# Mutating an antibody Fv against a bacterial mRNA interferase

A phenylalanine on a strand of the target, a bacterial mRNA interferase, marks the spot where aromatic side chains from both chains of the starting antibody Fv meet. Lysine-rich strands and loops surround it.

Target sequence: MAWRVKKLTPKRYEIYFADLNPTAGSEISKIRPVVIISDDAMNKYLETVVICPITSKIHPTWRSRLQIDCAGKQSEIAVDQIRTISKTRLKQKVDQLSNPQASQLRRMITEMYGE

Starting Fv: VH: QVQLVQSGAEVKKPGASVKVSCKASGYTFTRYGMHWVRQAPGQGLEWMGRIGFNSDTAKYAPRLQDRVTMTRDTSTSTVYMELSSLRSEDTAVYYCARLDFWDEDNPFGEDYWGQGTTVTVSS VL: DVVMTQSPLSLPVTLGQPASISCKSSQSLVAYGDITFLNWFQQRPGQSPRRLIYKVSNRDSGVPDRFSGSGSGTDFTLKISRVEAEDVGVYYCMQLTDLPYTFGQGTRLEIK

All structures here are predictions, and each effect comes from comparing computed interfaces, not from measurement. Antibody residues are labelled heavy or light, and residues without a chain label belong to the target. Numbering runs sequentially along each chain, not by an antibody scheme. Each mutant is built on and compared with the incumbent, the best design so far.

## 1. Light I35V and light F37I

In CDR-L1, light I35 rests against target K91, while light F37 lies across Q92, V94 and the central phenylalanine, F17. Shrinking both is expected to reduce affinity, so the starting design stays. The mutant cannot be placed reliably on the target. Lost nonpolar coverage is a plausible cause, but neither mutation can be singled out.

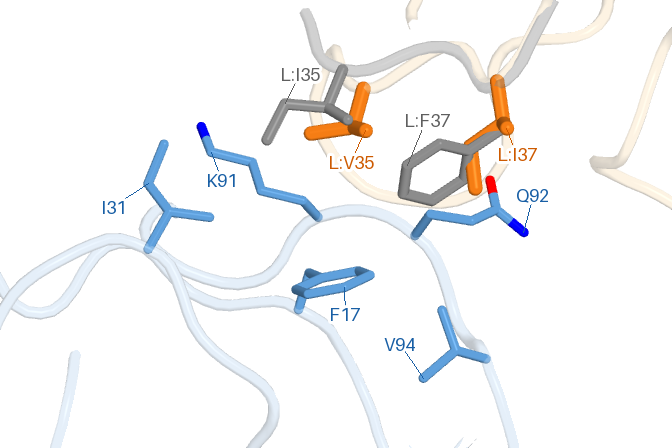
Light I35V and F37I, with old side chains gray, new ones orange, and target F17, I31, K91, Q92 and V94 blue. The close-ups each come from a single predicted structure, whose polar contacts are dashed; some don't hold up in repeat predictions, and the text doesn't count them.

## 2. Heavy W102F

Heavy W102 in CDR-H3 nestles among target F17, P33, T55 and S56, and its backbone hydrogen-bonds to K73. Phenylalanine here is predicted to be damaging and is dropped. No dependable binding geometry emerges, which suggests that a single ring cannot fill the space tryptophan occupies.

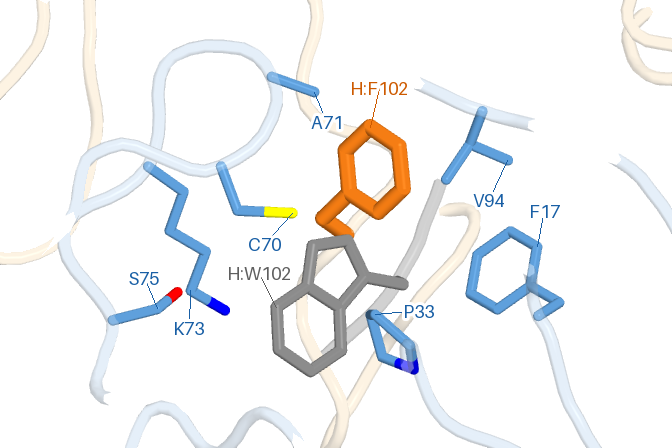
Heavy W102F among target F17, P33, C70 and K73.

## 3. Light F37M

Methionine replaces the light F37 ring that covers target F17, Q92 and V94. The mutation is expected to reduce affinity, and the incumbent stands. The new contacts are uncertain, but a flexible chain probably substitutes poorly for a flat, rigid ring.

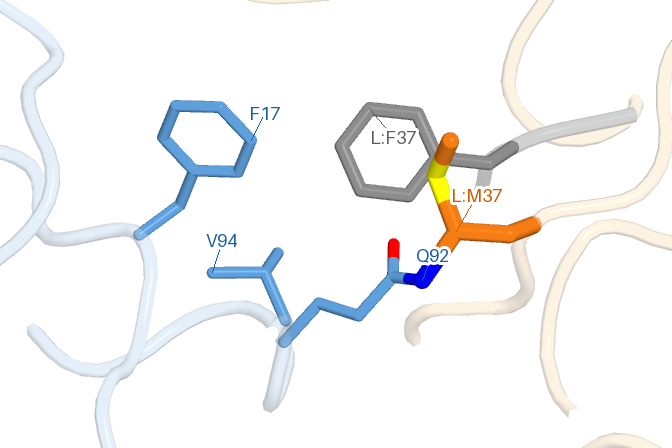
Light F37M beside target F17, Q92 and V94.

## 4. Heavy T30G and light D34T

Heavy T30 in CDR-H1 only grazes target Q74, as light D34 in CDR-L1 does K91. The pair is predicted to be tolerated, with essentially no change, and is not carried forward. Both replacements remain just as peripheral, which likely explains the neutral result, although light Y32 gains contact with L8.

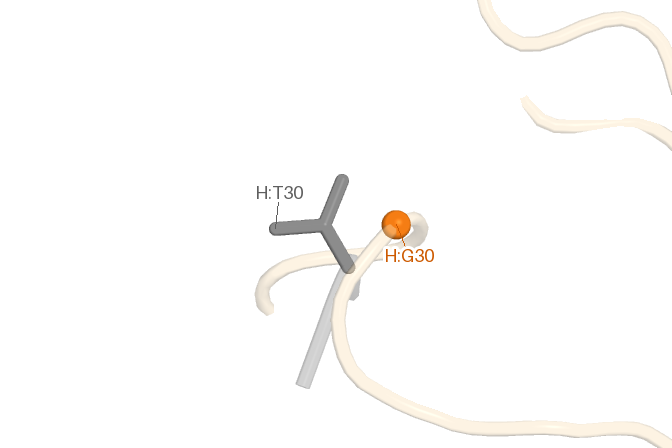
Heavy T30G, with no target residue near enough to be drawn.

## 5. Heavy F53Y and light I35L

Heavy F53 in CDR-H2 lies against target D69 and Q74, with its backbone hydrogen-bonded to D69, and light I35 touches K91. Together the mutations are expected to enhance affinity, and this mutant becomes the incumbent.

Heavy Y53 keeps the old contacts, reaches I68 and forms a backbone-to-backbone hydrogen bond with G72. Light L35, branching farther from the main chain than isoleucine, meets F17 as well as K91. Either improved fit could account for the gain.

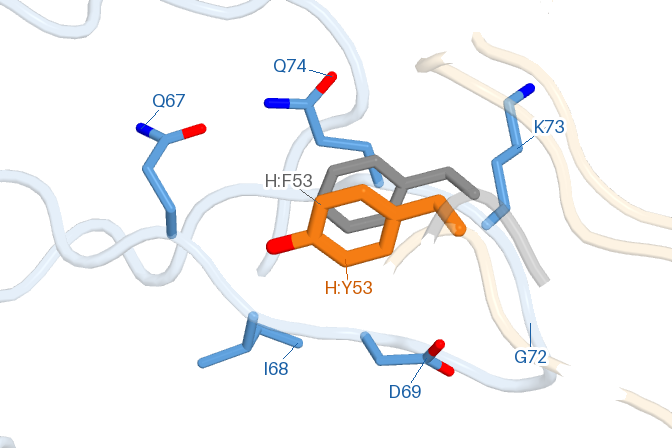
Heavy F53Y near target I68, D69, G72 and Q74.

## 6. Heavy P107I

Heavy P107 in CDR-H3 makes no persistent contact with the target. Isoleucine is predicted to be advantageous and joins the incumbent. It settles against F17 and I31, while heavy E104 gains a hydrogen bond to S56. The branched side chain probably buries nonpolar surface that proline leaves uncovered.

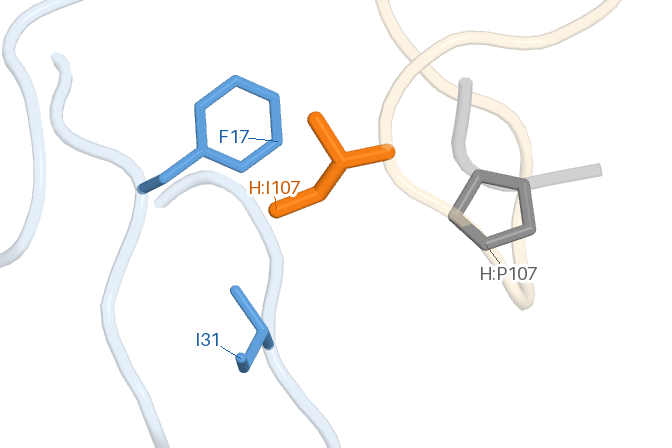
Heavy P107I beside target F17 and I31.

## 7. Heavy R31N

Heavy R31 in CDR-H1 hydrogen-bonds to the target S56 backbone and lies along Q74, bonding to it through both side chain and backbone. Asparagine is expected to reduce affinity sharply and is rejected.

Only the backbone bond to Q74 survives at this position. Heavy Y53 also loses its bonds to D69 and G72, and heavy F101 leaves V94. Asparagine appears too short to bridge S56 and Q74, a link that may steady the neighbouring loops.

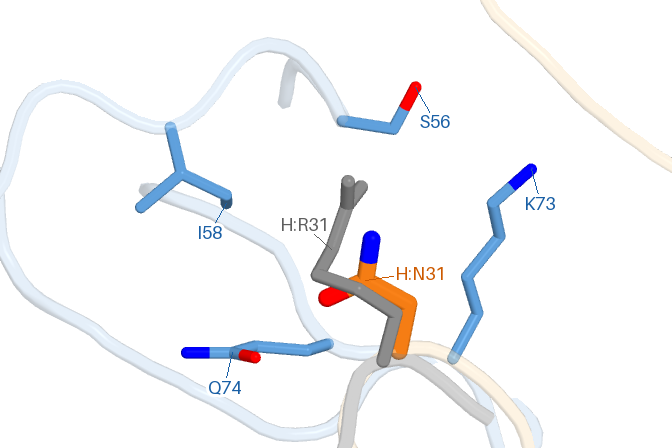
Heavy R31N with target S56, I58, K73 and Q74.

## 8. Light G33N and light L35N

Light G33 in CDR-L1 merely brushes target K91, whereas light L35 now contacts F17, K91 and Q92. Asparagine at both positions is predicted to be severely damaging, leaving the incumbent unchanged.

Light N33 hydrogen-bonds to the T88 backbone, but light N35 retains only K91, and heavy F101 loses V94. A polar amide likely suits the surface around F17 poorly, though removing a flexible glycine may also contribute.

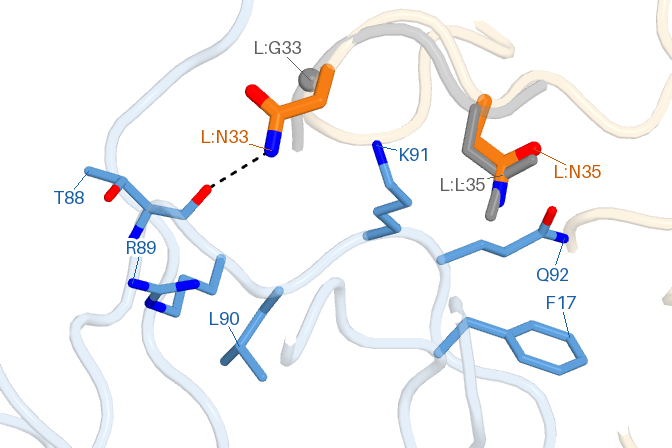
Light G33N and L35N near target F17, T88, K91 and Q92.

## 9. Heavy R50I and light F37Y

Heavy R50 in CDR-H2 touches target A71 and forms a salt bridge with D95, while light F37 covers F17, Q92 and V94. These mutations are expected to reduce affinity greatly, and neither is kept.

Heavy I50 loses the bridge and only skims G72, and light Y37 no longer reaches V94. Heavy F101 parts from V94, heavy I107 from F17, and heavy Y53 loses its G72 bond. The missing charge, the added hydroxyl or both may be responsible.

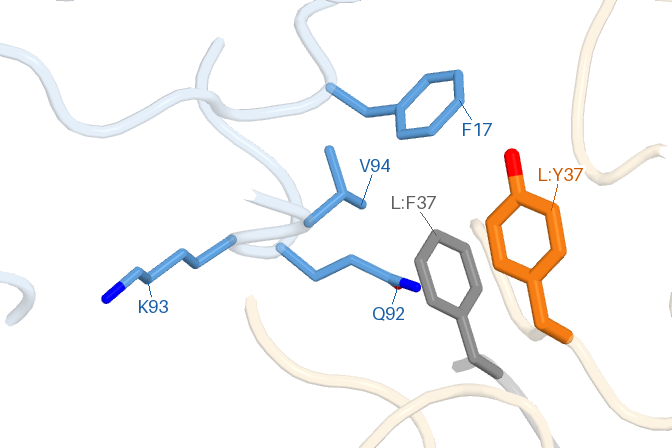
Light F37Y beside target F17, Q92, K93 and V94.

## 10. Heavy W102T

In the incumbent, heavy W102 contacts target F17, P33, I54, T55 and S56, with its backbone bonded to K73. Threonine is predicted to be highly damaging and is discarded.

It makes only glancing contact with F17, C70, A71 and K73. Heavy E104 and light L35 also lose contacts, although heavy R31 gains a bond to the Q74 backbone. As with phenylalanine, the likely problem is too little bulk for this space.

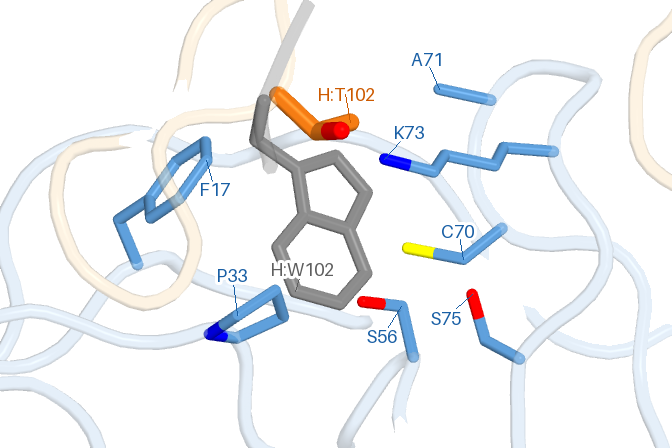
Heavy W102T among target F17, P33, S56, C70 and K73.

## 11. Heavy R31K and heavy I107D

Heavy R31 links target S56 and Q74, and heavy I107 covers F17 and I31. The double mutation is expected to reduce affinity, so the incumbent holds.

Heavy K31 keeps just the backbone bond to Q74, and heavy D107 makes no lasting contact. New contacts from light A31 and Y32 do not compensate. Lysine preserves charge but lacks arginine's branched hydrogen-bonding group, and aspartate is ill suited to a nonpolar patch, so both may contribute.

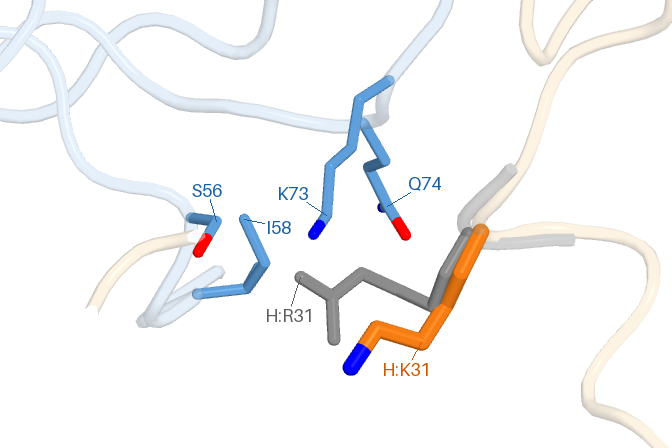
Heavy R31K with target S56, I58, K73 and Q74.

## 12. Heavy D111M and light A31D

Heavy D111 in CDR-H3 has no stable target contact, and light A31 in CDR-L1 scarcely reaches L8, K91 and Q92. The combination is predicted to be advantageous and becomes the incumbent.

Light D31 forms a salt bridge with K6, sits against L8 and Q92, and hydrogen-bonds to Q92 and the K93 backbone. Heavy W102 gains a bond to the C70 backbone, while heavy E104 loses one from its backbone to S56. Heavy M111 remains unengaged, so the new aspartate is the likelier cause, though it is not tested alone.

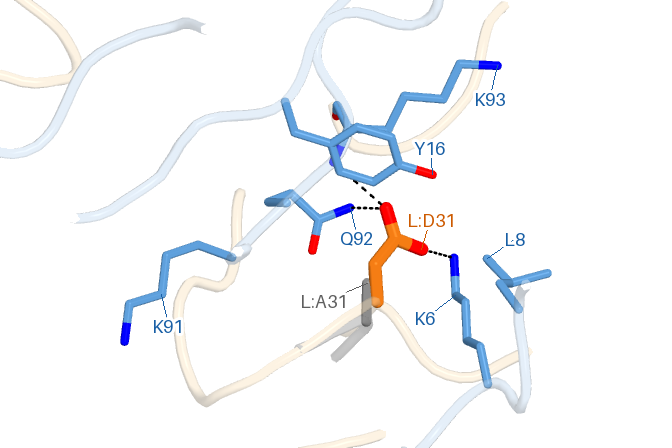
Light A31D near target K6, L8, Q92 and K93.

## 13. Light L35F

Light L35 fits against target F17, K91 and Q92. Enlarging it to phenylalanine is expected to reduce affinity, and leucine stays. The ring keeps K91 and Q92 but trades F17 for I31, suggesting that a shape able to meet F17 matters more than added bulk.

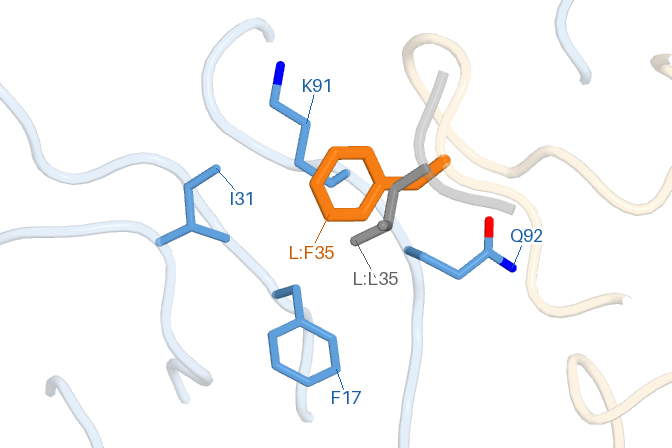
Light L35F among target F17, I31, K91 and Q92.

## 14. Heavy Y53F and light V30N

Heavy Y53 contacts target I68, D69, K73 and Q74, with backbone bonds to D69 and G72. Light V30 in CDR-L1 lies at the fringe of K6 and Q92. This pair is predicted to be damaging and is set aside.

Heavy F53 loses K73 and the G72 bond, and light N30 has no consistent contact. Light D31 gives up its K6 salt bridge and K93 bond, and heavy W102 its K73 bond. The result fits a preference for tyrosine, but disturbance of CDR-L1 could equally explain it.

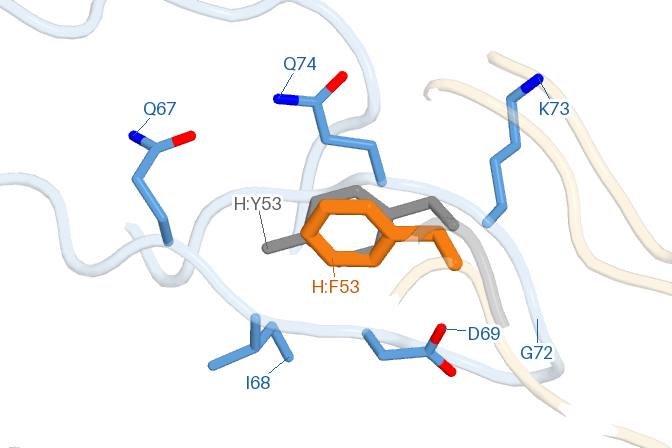
Heavy Y53F near target I68, D69, G72, K73 and Q74.

## 15. Heavy I107M

Heavy I107 now rests against target F17 alone. Methionine is expected to reduce affinity, so isoleucine is retained.

Heavy M107 reaches both F17 and I31, heavy Y32 meets K73, and light D34 pairs with K91. However, K73 loses its salt bridge with heavy D100 and its contact with heavy Y53, and heavy W102 leaves I54. The local contacts do not explain the outcome, which may reflect a shift in CDR-H3.

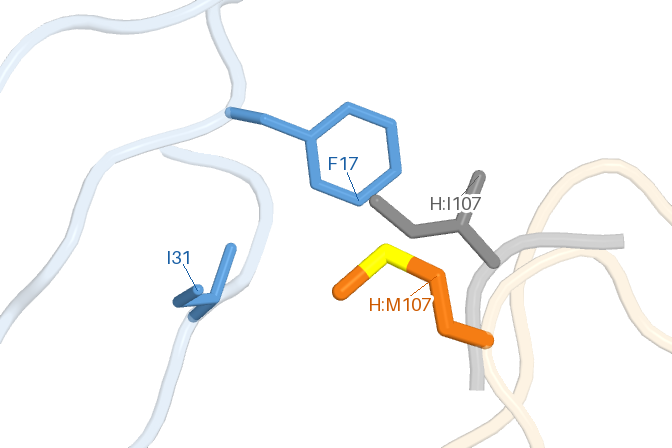
Heavy I107M beside target F17 and I31.

## The resulting design

Mutant 12 is the overall best, with predicted binding far better than that of the starting Fv. It carries heavy F53Y, P107I and D111M together with light A31D and I35L.

Final Fv: VH: QVQLVQSGAEVKKPGASVKVSCKASGYTFTRYGMHWVRQAPGQGLEWMGRIGYNSDTAKYAPRLQDRVTMTRDTSTSTVYMELSSLRSEDTAVYYCARLDFWDEDNIFGEMYWGQGTTVTVSS VL: DVVMTQSPLSLPVTLGQPASISCKSSQSLVDYGDLTFLNWFQQRPGQSPRRLIYKVSNRDSGVPDRFSGSGSGTDFTLKISRVEAEDVGVYYCMQLTDLPYTFGQGTRLEIK

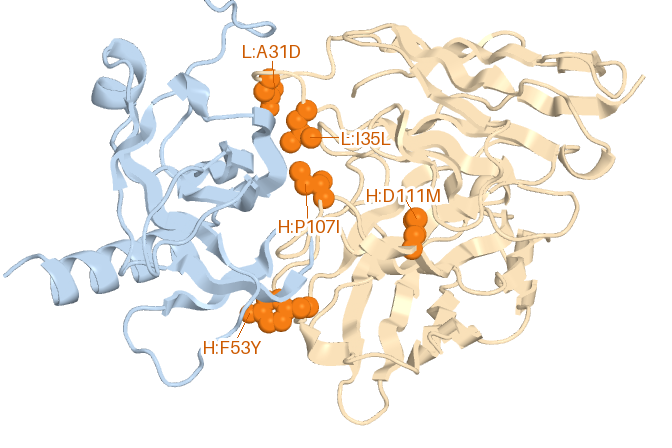
The final complex, with the target pale blue, the Fv pale orange and side chains that differ from the start as orange spheres.

## What this target wants

The predictions favor closely fitted nonpolar side chains around target F17: tryptophan at heavy 102, isoleucine at heavy 107, leucine at light 35 and phenylalanine at light 37. Single mutations support each choice.

Around this core, they favor arginine at heavy 31 to span S56 and Q74. Paired mutations give less certain support to aspartate at light 31 facing K6, arginine at heavy 50 facing D95, and tyrosine at heavy 53 beside I68 and D69. Heavy D100, E104 and D105 pair with target K73, R32 and K30 in the modelled complex, but are untested.

The predictions argue against shrinking heavy W102, shortening heavy R31 or placing polar side chains against F17. Even nonpolar substitutions in the core can reduce predicted affinity, so shape appears to matter alongside hydrophobicity.